The target is 4-hydroxy-2-oxovalerate aldolase from Alphaproteobacteria.

Target sequence: MFRPNRLKRLLREKRPARGAWLFMGSPAVTEALAPLGFDALIIDHEHSPGGLETAIHQMRAMAGTGTTVLARLPDNHPAPVRHLLDAGAEGLLAANLESADAADRLVKATRYPPHGIRGAHYTVSRAAGWGAWSWEVAEFGEAETLTIGLIESIRGVDAIPEMAKVPGLDMLFIGPLDLSISAGVPGQYEAPSFKAVLEAAERRILEAGLALGGTTLPGQTADTLFDRGYGFVTLGADVTFLRRGAGLALGQTG

Starting minibinder: RRRLTREERERMEDERARVRSMDELHALMDRFYAEFAAAGDLSDEAYDALMDFYMDLKAELRAR

Co-folded model of the target and the binder:
Amino acid sequence: MFRPNRLKRLLREKRPARGAWLFMGSPAVTEALAPLGFDALIIDHEHSPGGLETAIHQMRAMAGTGTTVLARLPDNHPAPVRHLLDAGAEGLLAANLESADAADRLVKATRYPPHGIRGAHYTVSRAAGWGAWSWEVAEFGEAETLTIGLIESIRGVDAIPEMAKVPGLDMLFIGPLDLSISAGVPGQYEAPSFKAVLEAAERRILEAGLALGGTTLPGQTADTLFDRGYGFVTLGADVTFLRRGAGLALGQTG
Amino acid sequence: RRRLTREERERMEDERARVRSMDELHALMDRFYAEFAAAGDLSDEAYDALMDFYMDLKAELRAR
């Protein structure tokens, strides 16, 4: 069934949204997590073992829930954008966005002519219910697609003001591990140089009027990030939830 | 970017009662977008109101 993008609505309303990453490429794990009340789940196609067919099964596992289906692109080429959107992704994350030109290419890859370069497939695609709601996808699909850039390098932080001018870019999401590596202090989230870069990124995103996304670092809660102006916060990943739960059970015995 | 006026919202509700099929709903929505956008670029709030109108009326038609 066609549906409005709930996460996109929450961001416009300035209501806090919680999500998680799906790194394990597992439809069964996705099925277990989907009814828990996450506002969004992110199917990772950059680093995860699954391909498009696996992602479709994960999307099926989320069907009928209130969870927004997001996918992280393997790269910025137009074909993965088209494939994931036609499969049913409601928003896309582009890794390591570093320029207004890259942001513009991303947005145009999500849009049909004349607004972009995406070939229309809504007469037969899964995203259009194999044709059952082609009208809704043709009419609403571009506006309901959430377009997210990951900020995970110094160059990306520097480019935020120019990326913010790109029509159709909705959110910048800060990736702290790769950002710390770009800053020369891998994983050292308390380093003053990392904190300065992180705070500059946060400030620039918010001042530009874009939605700010990110993940909790050690010692943070989602509420501490919402208080800083984040609109979308990931709480962890399928694999980390699984390992933490099993580890808790083992630690109780040992 | 502009919000829908009170008159535009009232028109939406007046026309709602005459819609009897999905084809009529789609034609009505095409007219609303064409006419309301001609008065100025629609805000996100105006877009959401039109989307909510569509989804609500679609649900009513399906329940019949």

All structures and binding outcomes here are computed predictions, with no measurements behind them.

## Variant 1

Problem: Binder Asp44 rests against target Arg12, Asp48 forms salt bridges with target Arg9 and Arg12, and Met51 sits among target Phe2, Pro4, Phe140 and Glu144. What does D44N/D48E/M51W do?

Solution: It is predicted to diminish binding, and the starting design stays. No reliable bound arrangement emerges. Tryptophan may crowd the methionine's site, but the substitutions cannot be judged separately.

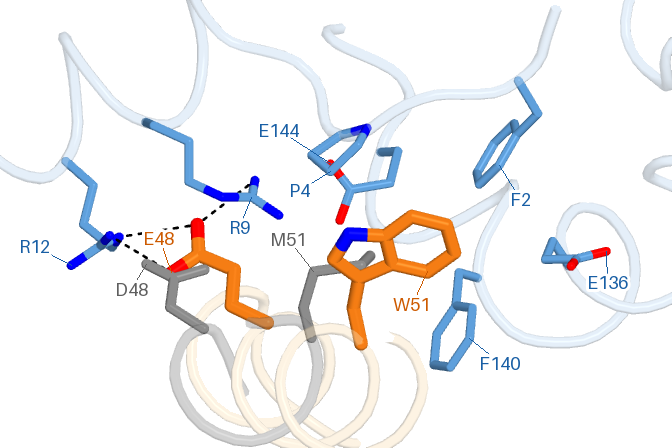
M51W and D48E near target Phe2, Pro4, Arg9, Arg12 and Phe140, with old side chains gray, new ones orange and target residues blue. Throughout, dashed lines are the polar contacts of just the one model drawn; some don't hold up in repeat predictions, and the text doesn't count them.

## Variant 2

Problem: Binder His26 touches target Trp135, Tyr33 grazes target Glu139, and Tyr54 lies against target Trp135 and Phe140 while hydrogen-bonding to Glu136. How does H26M/Y33E/Y54I fare?

Solution: This is a poorer predicted binder, with an uncertain placement, and is dropped. Losing Tyr54's ring and hydroxyl could matter, as could bringing an acid near target Glu139.

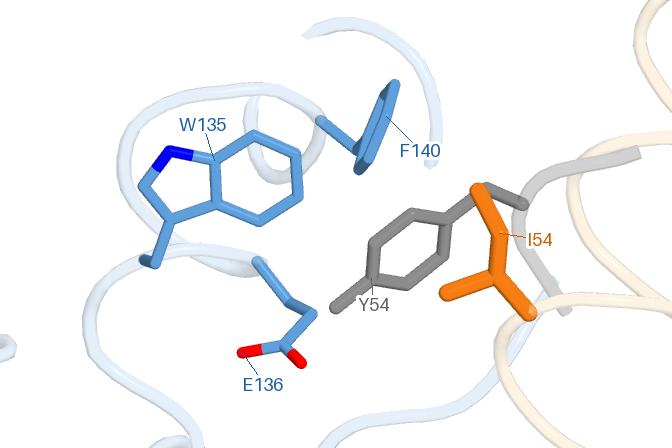
Y54I beside target Trp135, Glu136 and Phe140.

## Variant 3

Problem: Binder Tyr47 contacts target Phe140 and Ala143 and hydrogen-bonds to Glu144. What follows from Y47W/D48E/Y54N, which also replaces the salt-bridging Asp48 and the ring against target Trp135?

Solution: Predicted binding diminishes, so the starting design remains the running best. The new contacts are unresolved, though asparagine is probably too small to cover the surface that Tyr54 does.

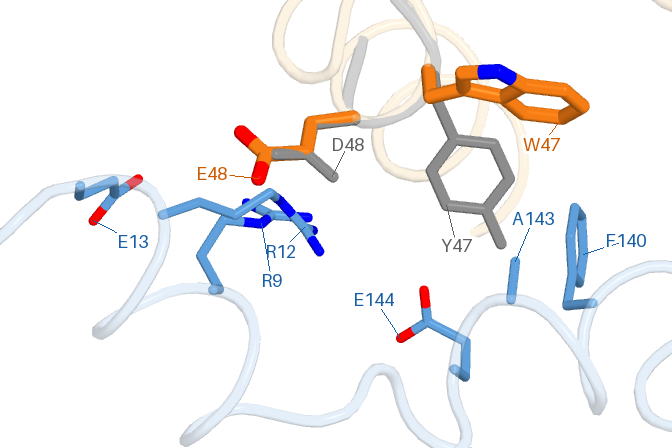
Y47W and D48E, overlaid on the earlier pose, near target Arg9, Arg12, Phe140 and Glu144.

## Variant 4

Problem: Binder Ala37, in helix 2, has no lasting target contact, while Tyr47 and Met51, in helix 3, both meet target Phe140 and Glu144. Does A37K/Y47R/M51L help or hurt?

Solution: It is predicted to boost binding and becomes the running best. Leu51 fits against target Pro4, Phe140 and Glu144, Arg47 only brushes target Ala143, and Lys37 finds no steady partner. These contacts do not explain the gain, though added positive charge may suit the glutamate-rich target helix.

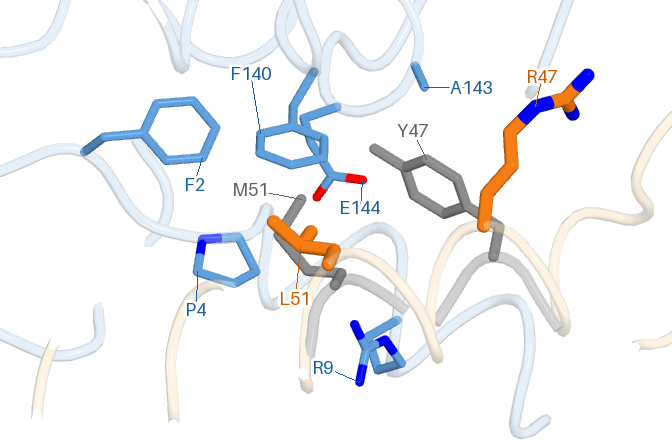
M51L and Y47R near target Pro4, Phe140, Ala143 and Glu144.

## Variant 5

Problem: Binder Met29 leans on target Trp135, Asp44 touches target Arg12, and Asp48 pairs with target Arg9 and Arg12. What is the effect of M29R/D44E/D48L?

Solution: The result is a far poorer predicted binder and is discarded. No dependable complex is modelled. Leucine cannot keep Asp48's salt bridges, a plausible cost, although the other substitutions may contribute.

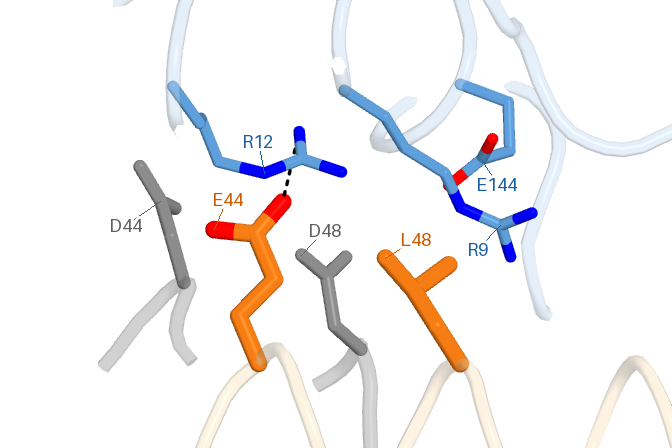
D48L and D44E near target Arg9, Arg12 and Glu144.

## Variant 6

Problem: Binder His26 meets target Trp135, Asp48 bridges target Arg9 and Arg12, and Met55 rests on target Pro4. How does H26R/D48N/M55F compare with the running best?

Solution: It is predicted to diminish binding and is not kept. Its position on the target is unclear. Neutralizing Asp48 may weaken attraction to the arginines, but no single substitution can be blamed.

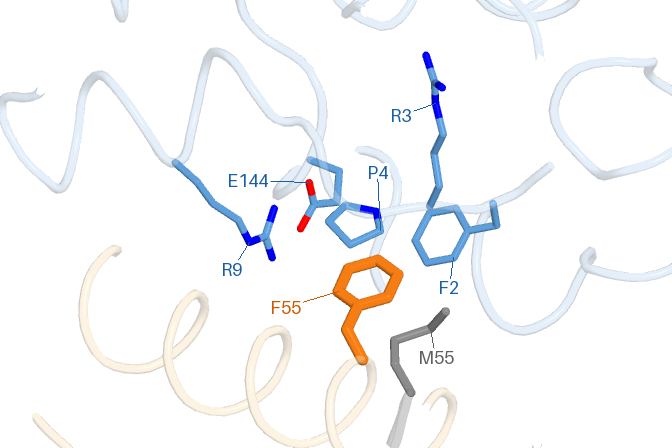
M55F near target Phe2, Arg3 and Pro4.

## Variant 7

Problem: Binder Leu25, in helix 2, makes no sustained contact with the target. What does L25Y alone do?

Solution: It gives a better predicted binder and is carried forward. Tyr25 lies against target Glu136 and hydrogen-bonds to it, and binder Asp44 gains a salt bridge to target Arg12. Meanwhile, binder Tyr54 loses its hydrogen bond to Glu136 and its contact with target Trp135. Tyrosine's longer reach and hydroxyl probably let it engage a carboxylate that leucine cannot.

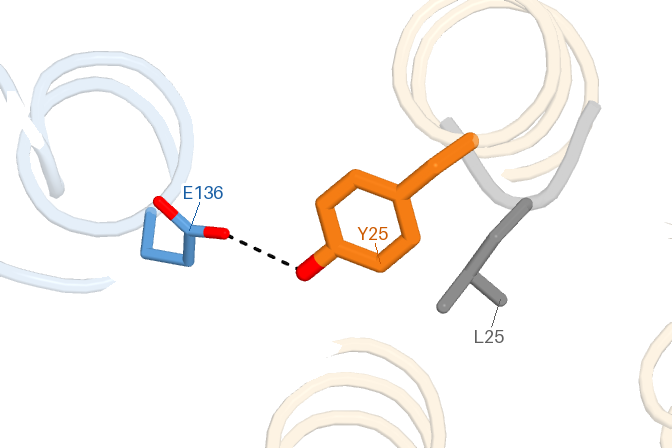
L25Y beside target Glu136.

## Variant 8

Problem: Binder His26 touches target Trp135, and Asp52 pairs with target Arg9. Binder Lys58 pairs with target Glu136, rests on Trp133 and hydrogen-bonds to the Ala132 backbone. What happens with H26N/D52L/K58G?

Solution: Predicted binding diminishes sharply, and the running best stands. No trustworthy pose is found. The likely costs are the removal of two salt-bridging groups and glycine's tendency to loosen a helix.

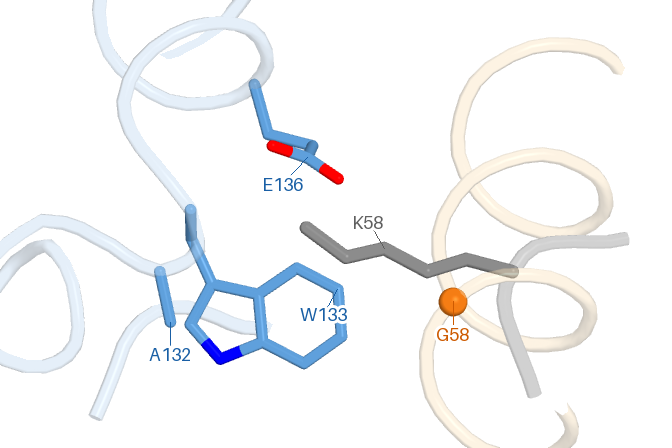
K58G near target Ala132, Trp133 and Glu136.

## Variant 9

Problem: Binder Tyr25 and Met29 both contact target Glu136, Leu51 nestles among target Phe2, Pro4, Phe140 and Glu144, and Arg62 skims target Trp133. How does Y25W/M29L/L51F/R62H perform?

Solution: A much poorer predicted binder results, without a settled pose, and it is set aside. Tryptophan lacks Tyr25's hydroxyl, and phenylalanine may overfill Leu51's site; either could contribute.

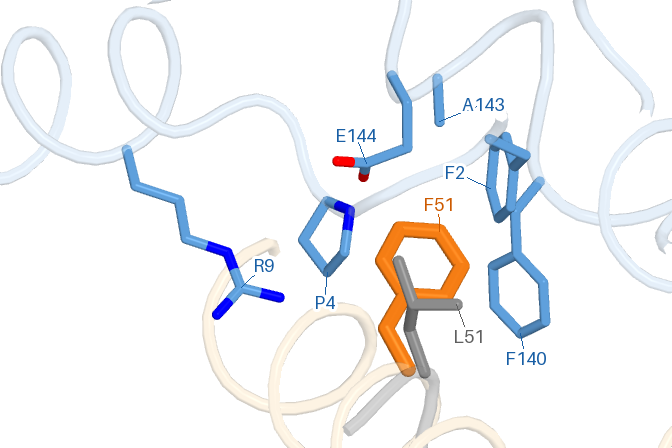
L51F, overlaid on the earlier pose, among target Phe2, Pro4, Phe140 and Glu144.

## Variant 10

Problem: Binder Ala17, in helix 1, and Lys37 lack steady target partners, whereas Tyr25 hydrogen-bonds to target Glu136. What comes of A17P/Y25L/K37R?

Solution: The combination is predicted to diminish binding and is dropped. None of the new residues holds a target contact, and binder Asp30 again lies near the like-charged target Glu139. Losing the tyrosine plausibly undoes its earlier benefit, though proline may also disturb helix 1.

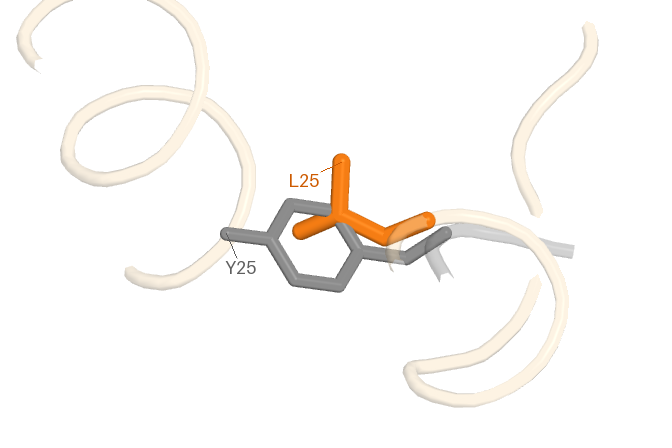
Y25L, with the old binder overlaid on the new pose and no target residue near enough to draw.

## Variant 11

Problem: Binder Met29 contacts target Trp135 and Glu136, Leu50 touches target Phe140, and Arg62 just reaches target Trp133. What does M29F/L50R/R62L change?

Solution: It is predicted to boost binding and takes over as the running best. Phe29 spans target Trp135, Glu136, Glu139 and Phe140. Arg50 keeps the Phe140 contact and adds a salt bridge to Glu139, while Leu62 has no steady partner. Binder Asp30 also gains a hydrogen bond to Trp135. Broader packing and charge pairing probably both help, but neither is tested alone.

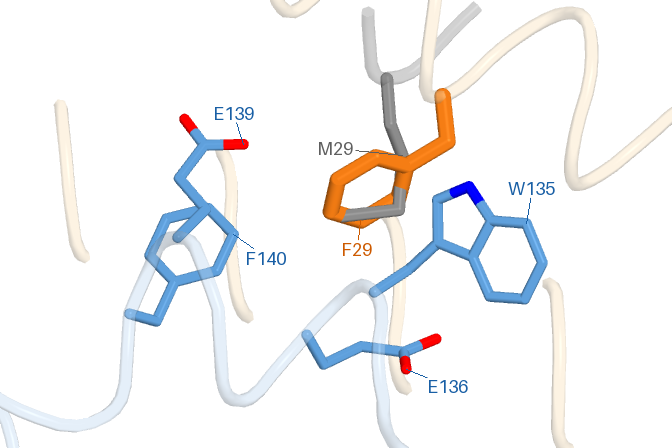
M29F against target Trp135, Glu136, Glu139 and Phe140.

## Variant 12

Problem: Binder Tyr25 hydrogen-bonds to target Glu136, Phe29 covers the adjoining target helix, and Asp52 pairs with target Arg9. Where does Y25K/F29L/D52W lead?

Solution: Predicted binding is greatly diminished, leaving the running best in place. The variant cannot be placed reliably. Giving up two interface rings and a salt-bridging acid probably weakens the hold of both helices at once.

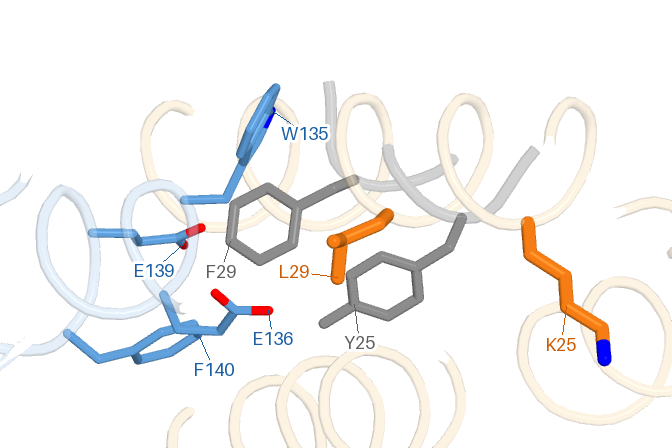
F29L and Y25K, overlaid on the earlier pose, near target Trp135, Glu136, Glu139 and Phe140.

## Variant 13

Problem: The binder's own Arg9 and Ala59 have no lasting target contacts. Its Tyr33 touches target Glu139, and its Met55 meets target Phe2, Pro4 and Trp133. How does R9L/Y33N/M55F/A59R fare?

Solution: This is a better predicted binder, and all four substitutions are kept. Phe55 lies against target Arg3, Pro4 and Trp133, and Arg59 also reaches Trp133. Asn33 still touches Glu139, which now forms a salt bridge with binder Lys37, while Leu9 stays out of contact. Fuller packing around Trp133 and the new charge pair may share the credit.

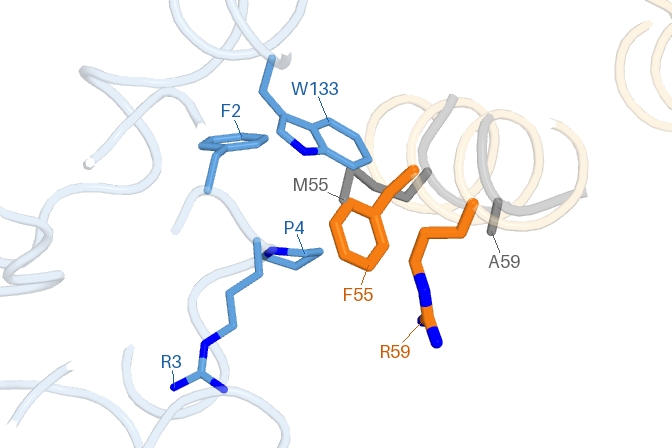
M55F and A59R near target Phe2, Arg3, Pro4 and Trp133.

## Variant 14

Problem: Binder Glu13 and Ala49 make no steady target contact, and Asp30 now only grazes target Trp135. What is the effect of E13R/D30A/A49E?

Solution: Predicted binding is about the same, and the running best is retained. Ala30 likewise grazes Trp135, and the other two find no partner, suggesting that these side chains contribute little to the interface.

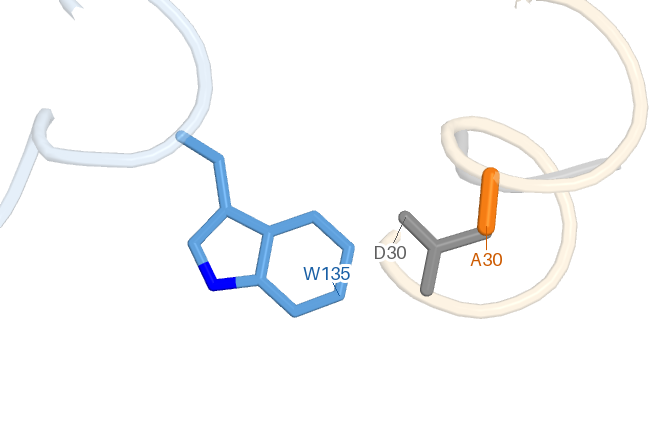
D30A beside target Trp135.

## Variant 15

Problem: Binder Asn33, in helix 2, rests against target Glu139. What does N33I alone do?

Solution: It is predicted to diminish binding greatly and is not adopted. Ile33 touches target Glu139 and Phe140, and binder Phe32 and Phe36 also reach Phe140. However, binder Phe29 loses Glu139, and binder Arg47 loses target Phe140 and Ala143. Earlier running bests had tyrosine here, so size alone is an unlikely cause; isoleucine's branched, wholly nonpolar side chain may shift the packing unfavorably.

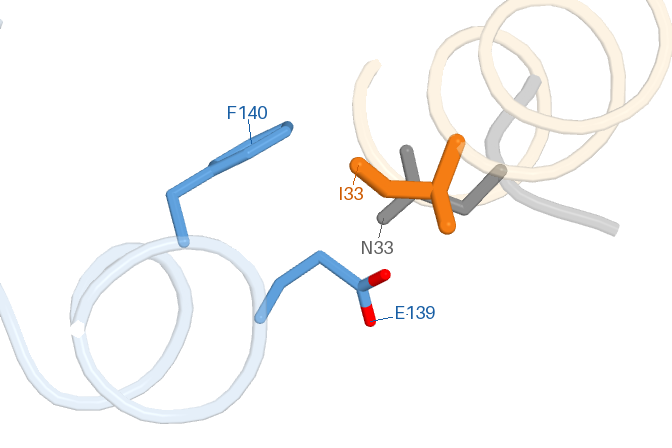
N33I beside target Glu139 and Phe140.

## What the predictions favor

The overall best is variant 13, a far better predicted binder than the start, carrying R9L/L25Y/M29F/Y33N/A37K/Y47R/L50R/M51L/M55F/A59R/R62L.

Final sequence: RRRLTREELERMEDERARVRSMDEYHALFDRFNAEFKAAGDLSDEARDARLDFYFDLKRELLAR

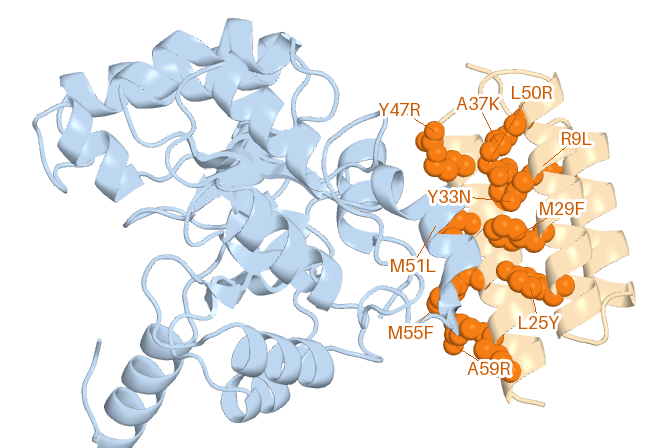
The final complex, with the target pale blue, the binder pale orange and side chains that differ from the start as orange spheres.

The predictions favor matching two oppositely charged target patches using helices 2 and 3. Binder Asp48 and Asp52 supply acids for the target's Arg9 and Arg12 patch. On the acidic side, binder Lys37 and Arg50 pair with target Glu139, while binder Lys58 and the Tyr25 hydroxyl engage target Glu136. Only Tyr25 has its predicted benefit shown in isolation.

For packing, they favor binder rings at 26, 29 and 54 over the target's Trp135 and Phe140 surface, a moderately sized aliphatic residue at 51, and Phe55 and Arg59 against target Trp133.

They argue most directly against isoleucine at binder position 33, where small, polar asparagine is accommodated. Evidence from combined substitutions also cautions against replacing Asp48, Asp52, Lys58, His26, Tyr25 or Tyr54, placing a ring at 51, or using leucine or arginine at 29.